# Nanobody mutants against the Head Tail Connector Protein

Target, Head Tail Connector Protein: MSDVVGAVDLETAKKQLRVEYTEDDALITAYIAAATAQCEQICGREIVKRTDSNALCESVDTVPAAVKTWVLLTVTDLYEKRGASESPVATGRRFYDHLLDGYRTF

Starting nanobody, numbered sequentially along the chain: QVQLQESGGGSVQAGGSLKLSCAASGRTSYLKAMGWFRQAPGQDREFVATILSTGMTFYADSVKGRFTISRDNAKNTGYLQMNSLKPEDTAVYYCAALYKPSRRSSEYDYYWGQGTQVTVSS

Here is the predicted structure of the unmutated complex.
């Protein structure tokens, strides 16, 4: 989704992945967007506001640490599997059940 | 499967320090994250701190600068050093850990300890 505002910046994601080179920047950026989109689906709201009046945050700077942790763990999973032909789906219930609980709309 | 055992809780005066430990035993391969949550009476469980398998750490704003999370990989044990404690830090503190069943799985198993009480008197 080209419209999703990533919940973590590229520099933070690269530190987590221990990637110092730039050849994968576009790929990692795509994974940040994908992980953030999954987070938005689990929470039922935009994380960083685009059009949703019930978005969690106005800017990336105010994304709570629990949400950043969730997104970073998901980006890490996607990056470690980048050669796989299948993209697995993680659910919020199995992925640190309480990280997102306070940010869901239901 | 994995079992988590917390220790180090207790009562201290405001301004004091405590160090919590969380020892993991069982099938502890492929750790992804270890962390701490807390729950005060009548409140929801709240995130305190986490350390990722890469060593990156994140803290709730309410504890940043006062608490330090760390881990000893050889011992499968996480620690939470809590300094400058305040009465509002009073809670049951739960260790949590997130493991993968295999390196390539997209599913996670996560575990909770039974909790350890921290009481901070004014």
């Amino acid at each position: 989704m080209s419209d999703v505002v990533g919940a973590v910046d590229l520099e933070t994601a690269k530190k987590q992945l221990r990637v110092e080179y730039t050849e994968d920047d576009a790929l990692i950026t795509a994974y940040i967007a994908a992980a953030t989109a999954q987070c938005e689906q689990i929470c039922g709201r935009e994380i960083v506001k685009r059009t949703d009046s019930n978005a969690l945050c106005e800017s990336v700077d105010t994304v709570p640490a629990a949400v950043k942790t969730w997104v970073l763990l998901t980006v890490t999973d996607l990056y470690e599997k980048r050669g796989a032909s299948e993209s697995p789906v993680a659910t919020g219930r199995r992925f640190y059940d309480h990280l997102l609980d306070g940010y869901r709309t239901f | 499967q994995v079992q988590l055992q917390e220790s180090g809780g207790g009562s201290v005066q405001a301004g004091g320090s405590l160090k919590l430990s969380c020892a993991a035993s069982g099938r502890t391969s492929y750790l992804k994250a270890m962390g701490w949550f807390r729950q005060a009476p009548g409140q929801d469980r709240e995130f305190v701190a986490t350390i990722l398998s890469t060593g990156m750490t994140f803290y709730a704003d309410s504890v940043k600068g006062r608490f330090t999370i760390s881990r000893d990989n050889a011992k499968n044990t996480g620690y939470l050093q809590m300094n400058s404690l305040k009465p509002e830090d009073t809670a049951v503190y739960y260790c949590a850990a997130l493991y993968k069943p295999s390196r390539r799985s997209s599913e996670y198993d996560y575990y909770w300890g039974q909790g350890t009480q921290v009481t901070v008197s004014s």

All structures and effects on binding described here are predicted by a model, and none has been tested in an assay.

## 1. A to W at position 33

Our calculations indicate that A to W at position 33 disfavors complex formation relative to the starting design, which is the initial reference. In CDR1, A33 rests against L73 on a target helix. With tryptophan there, the complex cannot be modelled reliably. The indole ring is probably too large for a space that suits a methyl group, and the edit is dropped.

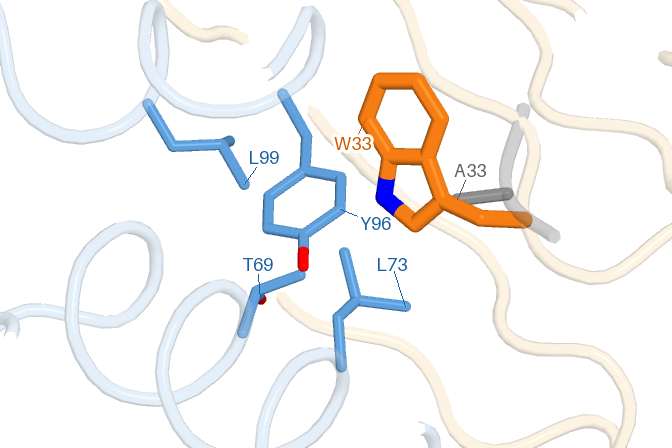
A to W at position 33 near target T69, L73, Y96 and L99, with the old side chain in gray, the new one in orange and target residues in blue. Each close-up shows one of several predicted models, with close polar atoms joined by dashes; the text counts only contacts that most of the models share.

## 2. F to S at position 58 and A to V at position 97

With F to S at position 58 and A to V at position 97, the nanobody is predicted to grip the target less well. F58 in CDR2 lies across target A65, K68 and L72, while A97 in CDR3 has no persistent contact. The mutant yields no dependable binding mode and is set aside. Losing the aromatic cover on this helix is a plausible cause, although the valine may also contribute.

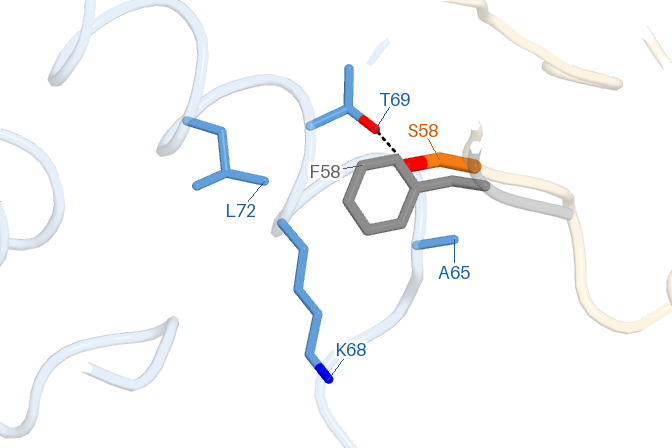
F to S at position 58, with target A65, K68, T69 and L72.

## 3. E to I at position 107

The edit E to I at position 107 is a probable impairment to binding. E107 in CDR3 forms a salt bridge with target R94, whereas the mutant's placement on the target is uncertain. Isoleucine cannot pair with arginine, which suggests that the negative charge is useful here. The reference keeps E107.

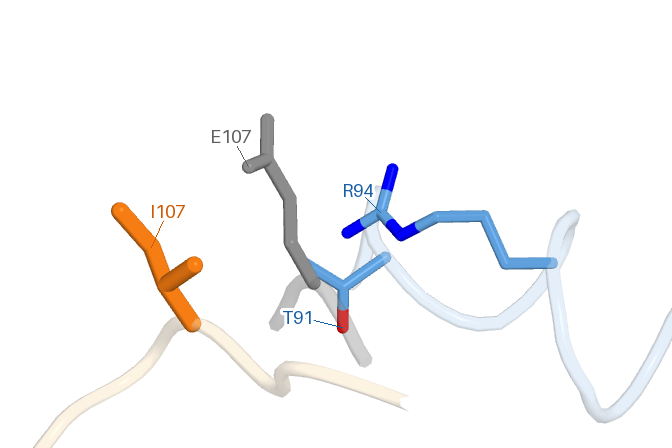
E to I at position 107, with target T91 and R94.

## 4. Y to K at position 110

Computationally, the nanobody carrying Y to K at position 110 binds less favorably than the reference. Y110 in CDR3 leans against target R94, and the lysine mutant has no well-defined docked arrangement. The edit removes a ring and brings a positive charge toward target R93 and R94, so repulsion is a reasonable explanation. It is not retained.

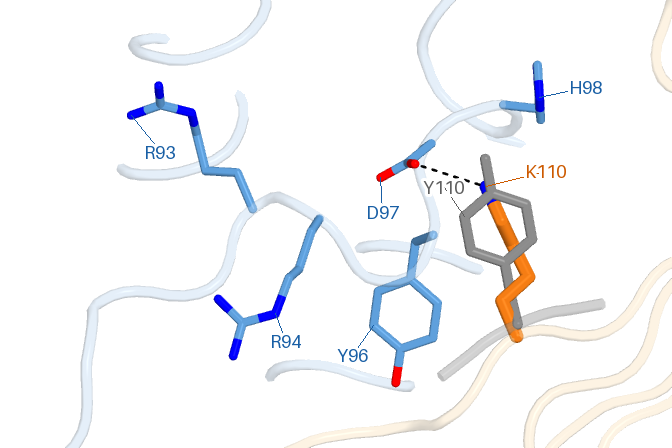
Y to K at position 110, with target R93, R94, Y96, D97 and H98.

## 5. G to A at position 35 and S to L at position 105

Evaluated together, G to A at position 35 and S to L at position 105 neither help nor hurt predicted binding. Position 35 in CDR1 has no lasting target contact as either residue. S105 in CDR3 shares a backbone hydrogen bond with target K81, which L105 loses without replacement. That bond appears dispensable, and neither edit is adopted.

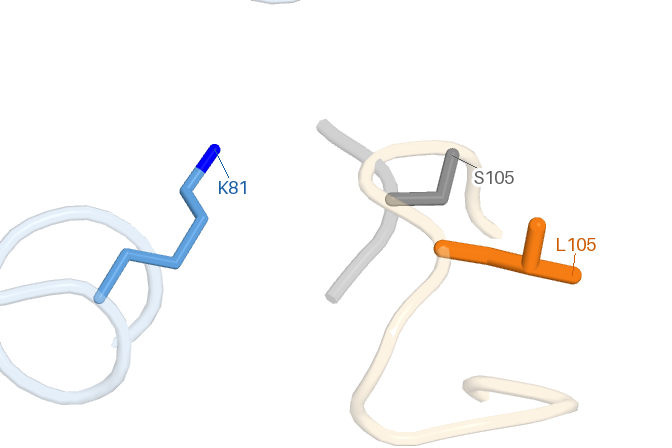
S to L at position 105, with target K81.

## 6. T to V at position 54 and S to T at position 105

Calculations indicate that T to V at position 54 with S to T at position 105 is neutral toward complex formation. T54 in CDR2 touches and hydrogen bonds to target Q16, and has a backbone hydrogen bond with R18. Valine, similar in shape but lacking the hydroxyl, simply packs against both residues. T105 loses the bond to target K81, and the salt bridge from binder K100 to target D77 also disappears. These polar contacts seem either minor or offset by the added packing. The reference is unchanged.

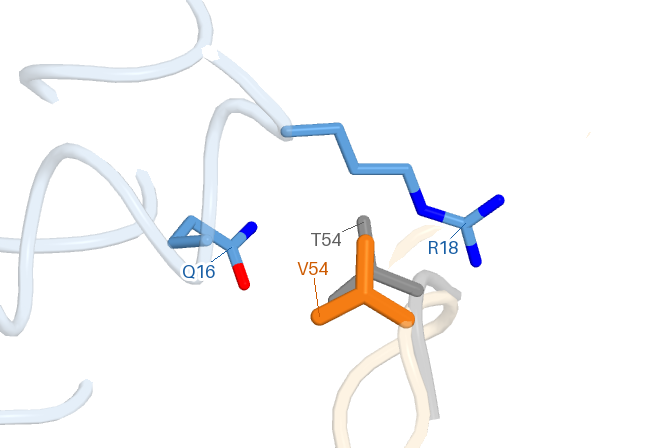
T to V at position 54, with target Q16 and R18.

## 7. K to R at positions 32 and 100

With K to R at both positions 32 and 100, the nanobody is expected to grip the target better. In the reference, K32 in CDR1 pairs with target E80, and K100 in CDR3 pairs with D77 while lying near the like charge of K81. R32 now bridges to both D77 and E80 and lies against L73 and T76. R100 pairs with E80, without the close approach to K81, and framework R45 gains contact with target H98.

Arginine's broad, flat guanidinium group may suit a helix face that has acidic residues beside nonpolar surface. The gain cannot be assigned to either edit alone, and both enter the new reference.

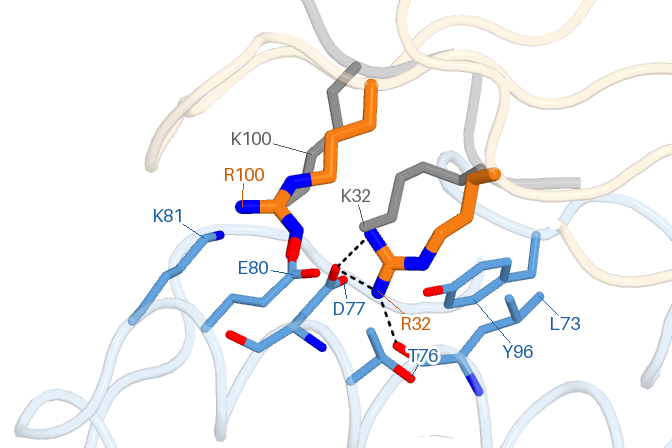
K to R at positions 32 and 100, with target L73, T76, D77, E80, K81 and Y96.

## 8. R to H at position 32 and R to Y at position 104

R to H at position 32, combined with R to Y at position 104, probably impairs binding. H32 preserves the packing against target L73 and T76 and adds a hydrogen bond to Y96, but the salt bridges to D77 and E80 are gone. In CDR3, R104 has no sustained contact, and Y104 only grazes target E80 and K81. A shorter, mostly neutral histidine may suit the acidic patch poorly, though either edit could be responsible. Both are discarded.

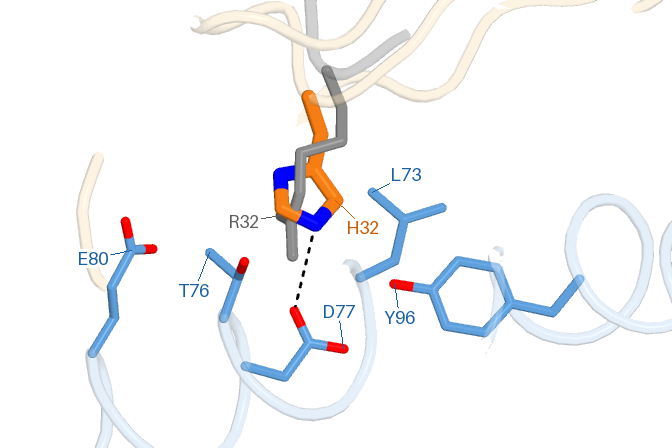
R to H at position 32, with target L73, T76, D77, E80 and Y96.

## 9. M to Q at position 56

In the model, the nanobody carrying M to Q at position 56 binds unfavorably compared with the reference. M56 in CDR2 lies along target K15 and Q16, and the mutant cannot be positioned with confidence. Glutamine has a similar length but ends in a polar amide, so methionine's value probably lies in nonpolar contact with the carbon stems of these residues. M56 stays.

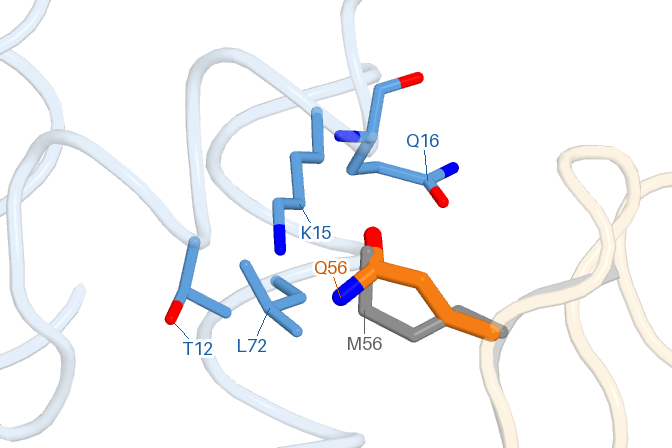
M to Q at position 56, with target T12, K15, Q16 and L72.

## 10. L to N at position 52

On evaluation, L to N at position 52 greatly hurts predicted binding. L52 in CDR2 rests on target Q16 in the reference, having contacted L73 in the starting design. With asparagine, no reliable complex emerges. The two side chains are close in size, so the likely cost is burying a polar group where a hydrophobic one fits. Leucine is kept.

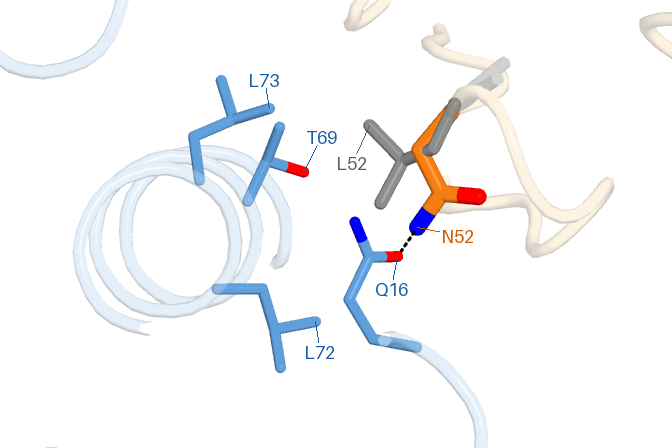
L to N at position 52, with target Q16, T69, L72 and L73.

## 11. Y to H at position 59

Our calculations find Y to H at position 59 neutral toward complex formation. Either ring at this CDR2 position merely brushes target A65, consistent with a peripheral role. The salt bridge from binder R32 to target D77 is lost without evident penalty. The edit is not carried forward.

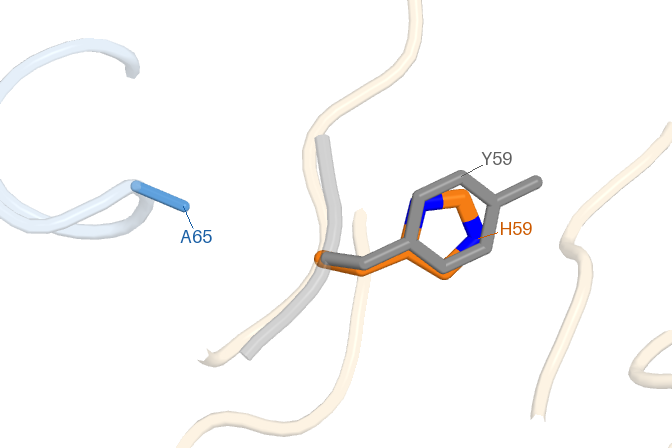
Y to H at position 59, with target A65.

## 12. R to F at position 104

With R to F at position 104, the nanobody's predicted grip is weaker. Neither residue maintains contact with the target, so the contacts do not explain the result. It does caution against blaming H32 alone for mutant 8, which also has an aromatic residue here. R104 remains.

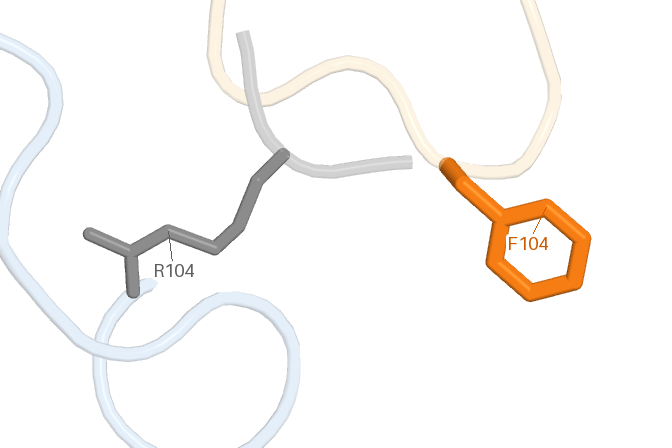
R to F at position 104, with the old binder laid onto the new pose and no target residue close enough to draw.

## 13. Y to D at position 110

For Y to D at position 110, the prediction is a large improvement in binding. Y110 lies against target R94 and F95 in the reference. D110 keeps these contacts, extends them to R93, and hydrogen bonds to the backbone of R94 and F95. Framework W112 gains packing against R94. These gains come despite binder R45 moving near the like charge of R94 and binder A33 losing contact with L73.

A carboxylate is well suited to accepting hydrogen bonds from backbone NH groups where a helix begins, and the neighboring arginines probably favor its charge. This reading also fits the predicted loss with lysine in mutant 4. The D110 mutant becomes the reference.

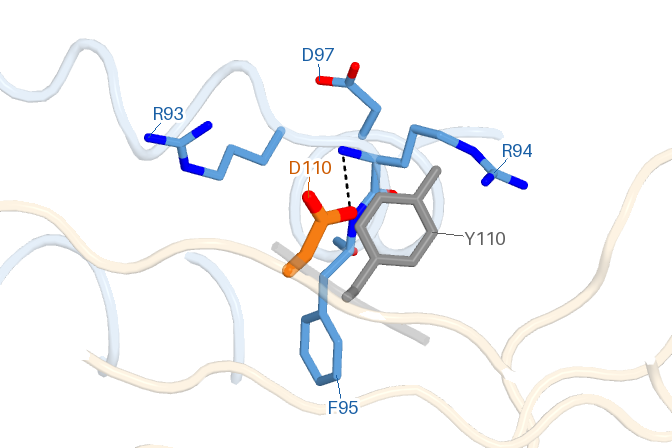
Y to D at position 110, with target R93, R94, F95 and D97.

## 14. T to V at position 50 and D to E at position 110

Computationally, the nanobody carrying T to V at position 50 and D to E at position 110 binds comparably to the reference. In CDR2, V50 sits against target T69 just as T50 does. E110 preserves the hydrogen bonds to the R94 and F95 backbone and adds a salt bridge with R94, but gives up packing on R93 and F95. Either acid appears able to serve here, and the reference keeps T50 and D110.

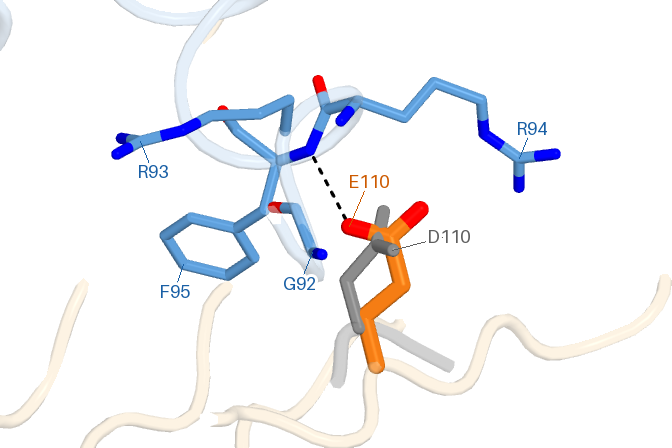
D to E at position 110, with target G92, R93, R94 and F95.

## 15. S to T at position 106

When evaluated, S to T at position 106 neither helps nor hurts modelled binding. S106 in CDR3 touches target K81, while T106 makes a backbone hydrogen bond with it. The exchange seems to matter little and is not adopted.

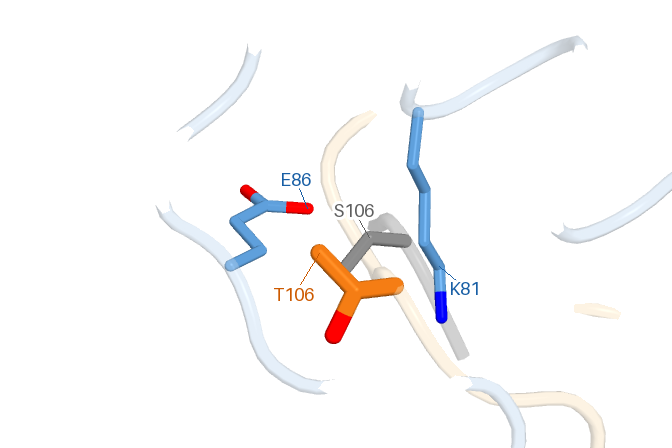
S to T at position 106, with target K81 and E86.

## 16. S to I at position 106

Calculations suggest that S to I at position 106 is neutral toward complex formation. Isoleucine lies against target K81, as serine does, and finds no additional partner. Together with the threonine mutant, this points to a permissive position. S106 stays.

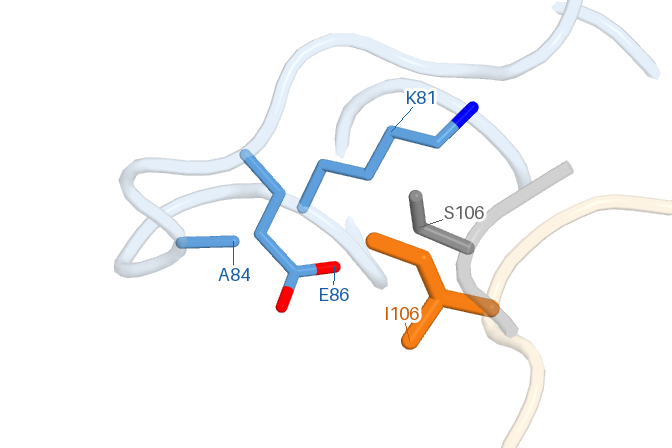
S to I at position 106, with target K81, A84 and E86.

## 17. S to D at position 53

With S to D at position 53, the nanobody is predicted to grip the target better. S53 in CDR2 has a backbone hydrogen bond with target R18, which D53 preserves while adding a hydrogen bond to Q16. Elsewhere, binder Y108 gains contact with target R93, and binder R32 loses its salt bridge to D77. The new hydrogen bond probably contributes, perhaps helped by a negative charge near R18. The edit is retained.

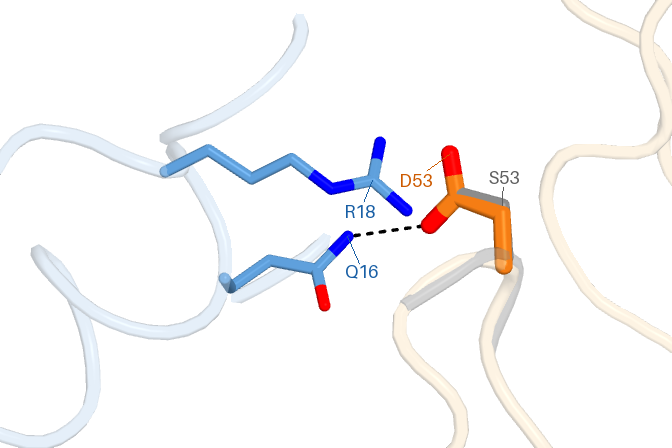
S to D at position 53, with target Q16 and R18.

## The final design and what the target favors

Mutant 17 is the best design overall, carrying K to R at positions 32 and 100, S to D at position 53 and Y to D at position 110. Its interface is modelled with confidence, and its predicted binding is far better than that of the starting nanobody.

Final sequence: QVQLQESGGGSVQAGGSLKLSCAASGRTSYLRAMGWFRQAPGQDREFVATILDTGMTFYADSVKGRFTISRDNAKNTGYLQMNSLKPEDTAVYYCAALYRPSRRSSEYDDYWGQGTQVTVSS

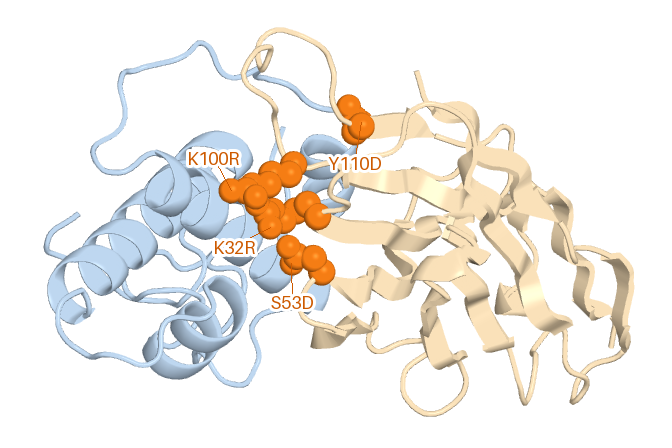
The final complex, with the target in pale blue, the binder in pale orange and side chains that differ from the start as orange spheres.

The predictions favor a nonpolar center. Binder F37, F47 and L98 together cover target A65, A66, L73, F95, Y96, H98 and L99, though none was varied. Nearby, the mutants support a small residue at 33, hydrophobic L52 and M56 against the helix bearing K15 and Q16, and probably an aromatic ring at 58.

Around this center, the predictions favor matched polar groups. An acid at binder position 110 meets the backbone of target R94 and F95, and this edit gives the largest computed gain. Aspartate at 53 suits Q16 and R18, while arginines at 32 and 100, tested as a pair, suit the acidic patch around E80. Positions 59, 105 and 106 appear tolerant. The edits to avoid, according to the model, are tryptophan at 33, polar amides at 52 or 56, a positive charge at 110, isoleucine in place of the acid at 107 and, for reasons the contacts leave unexplained, an aromatic residue at 104.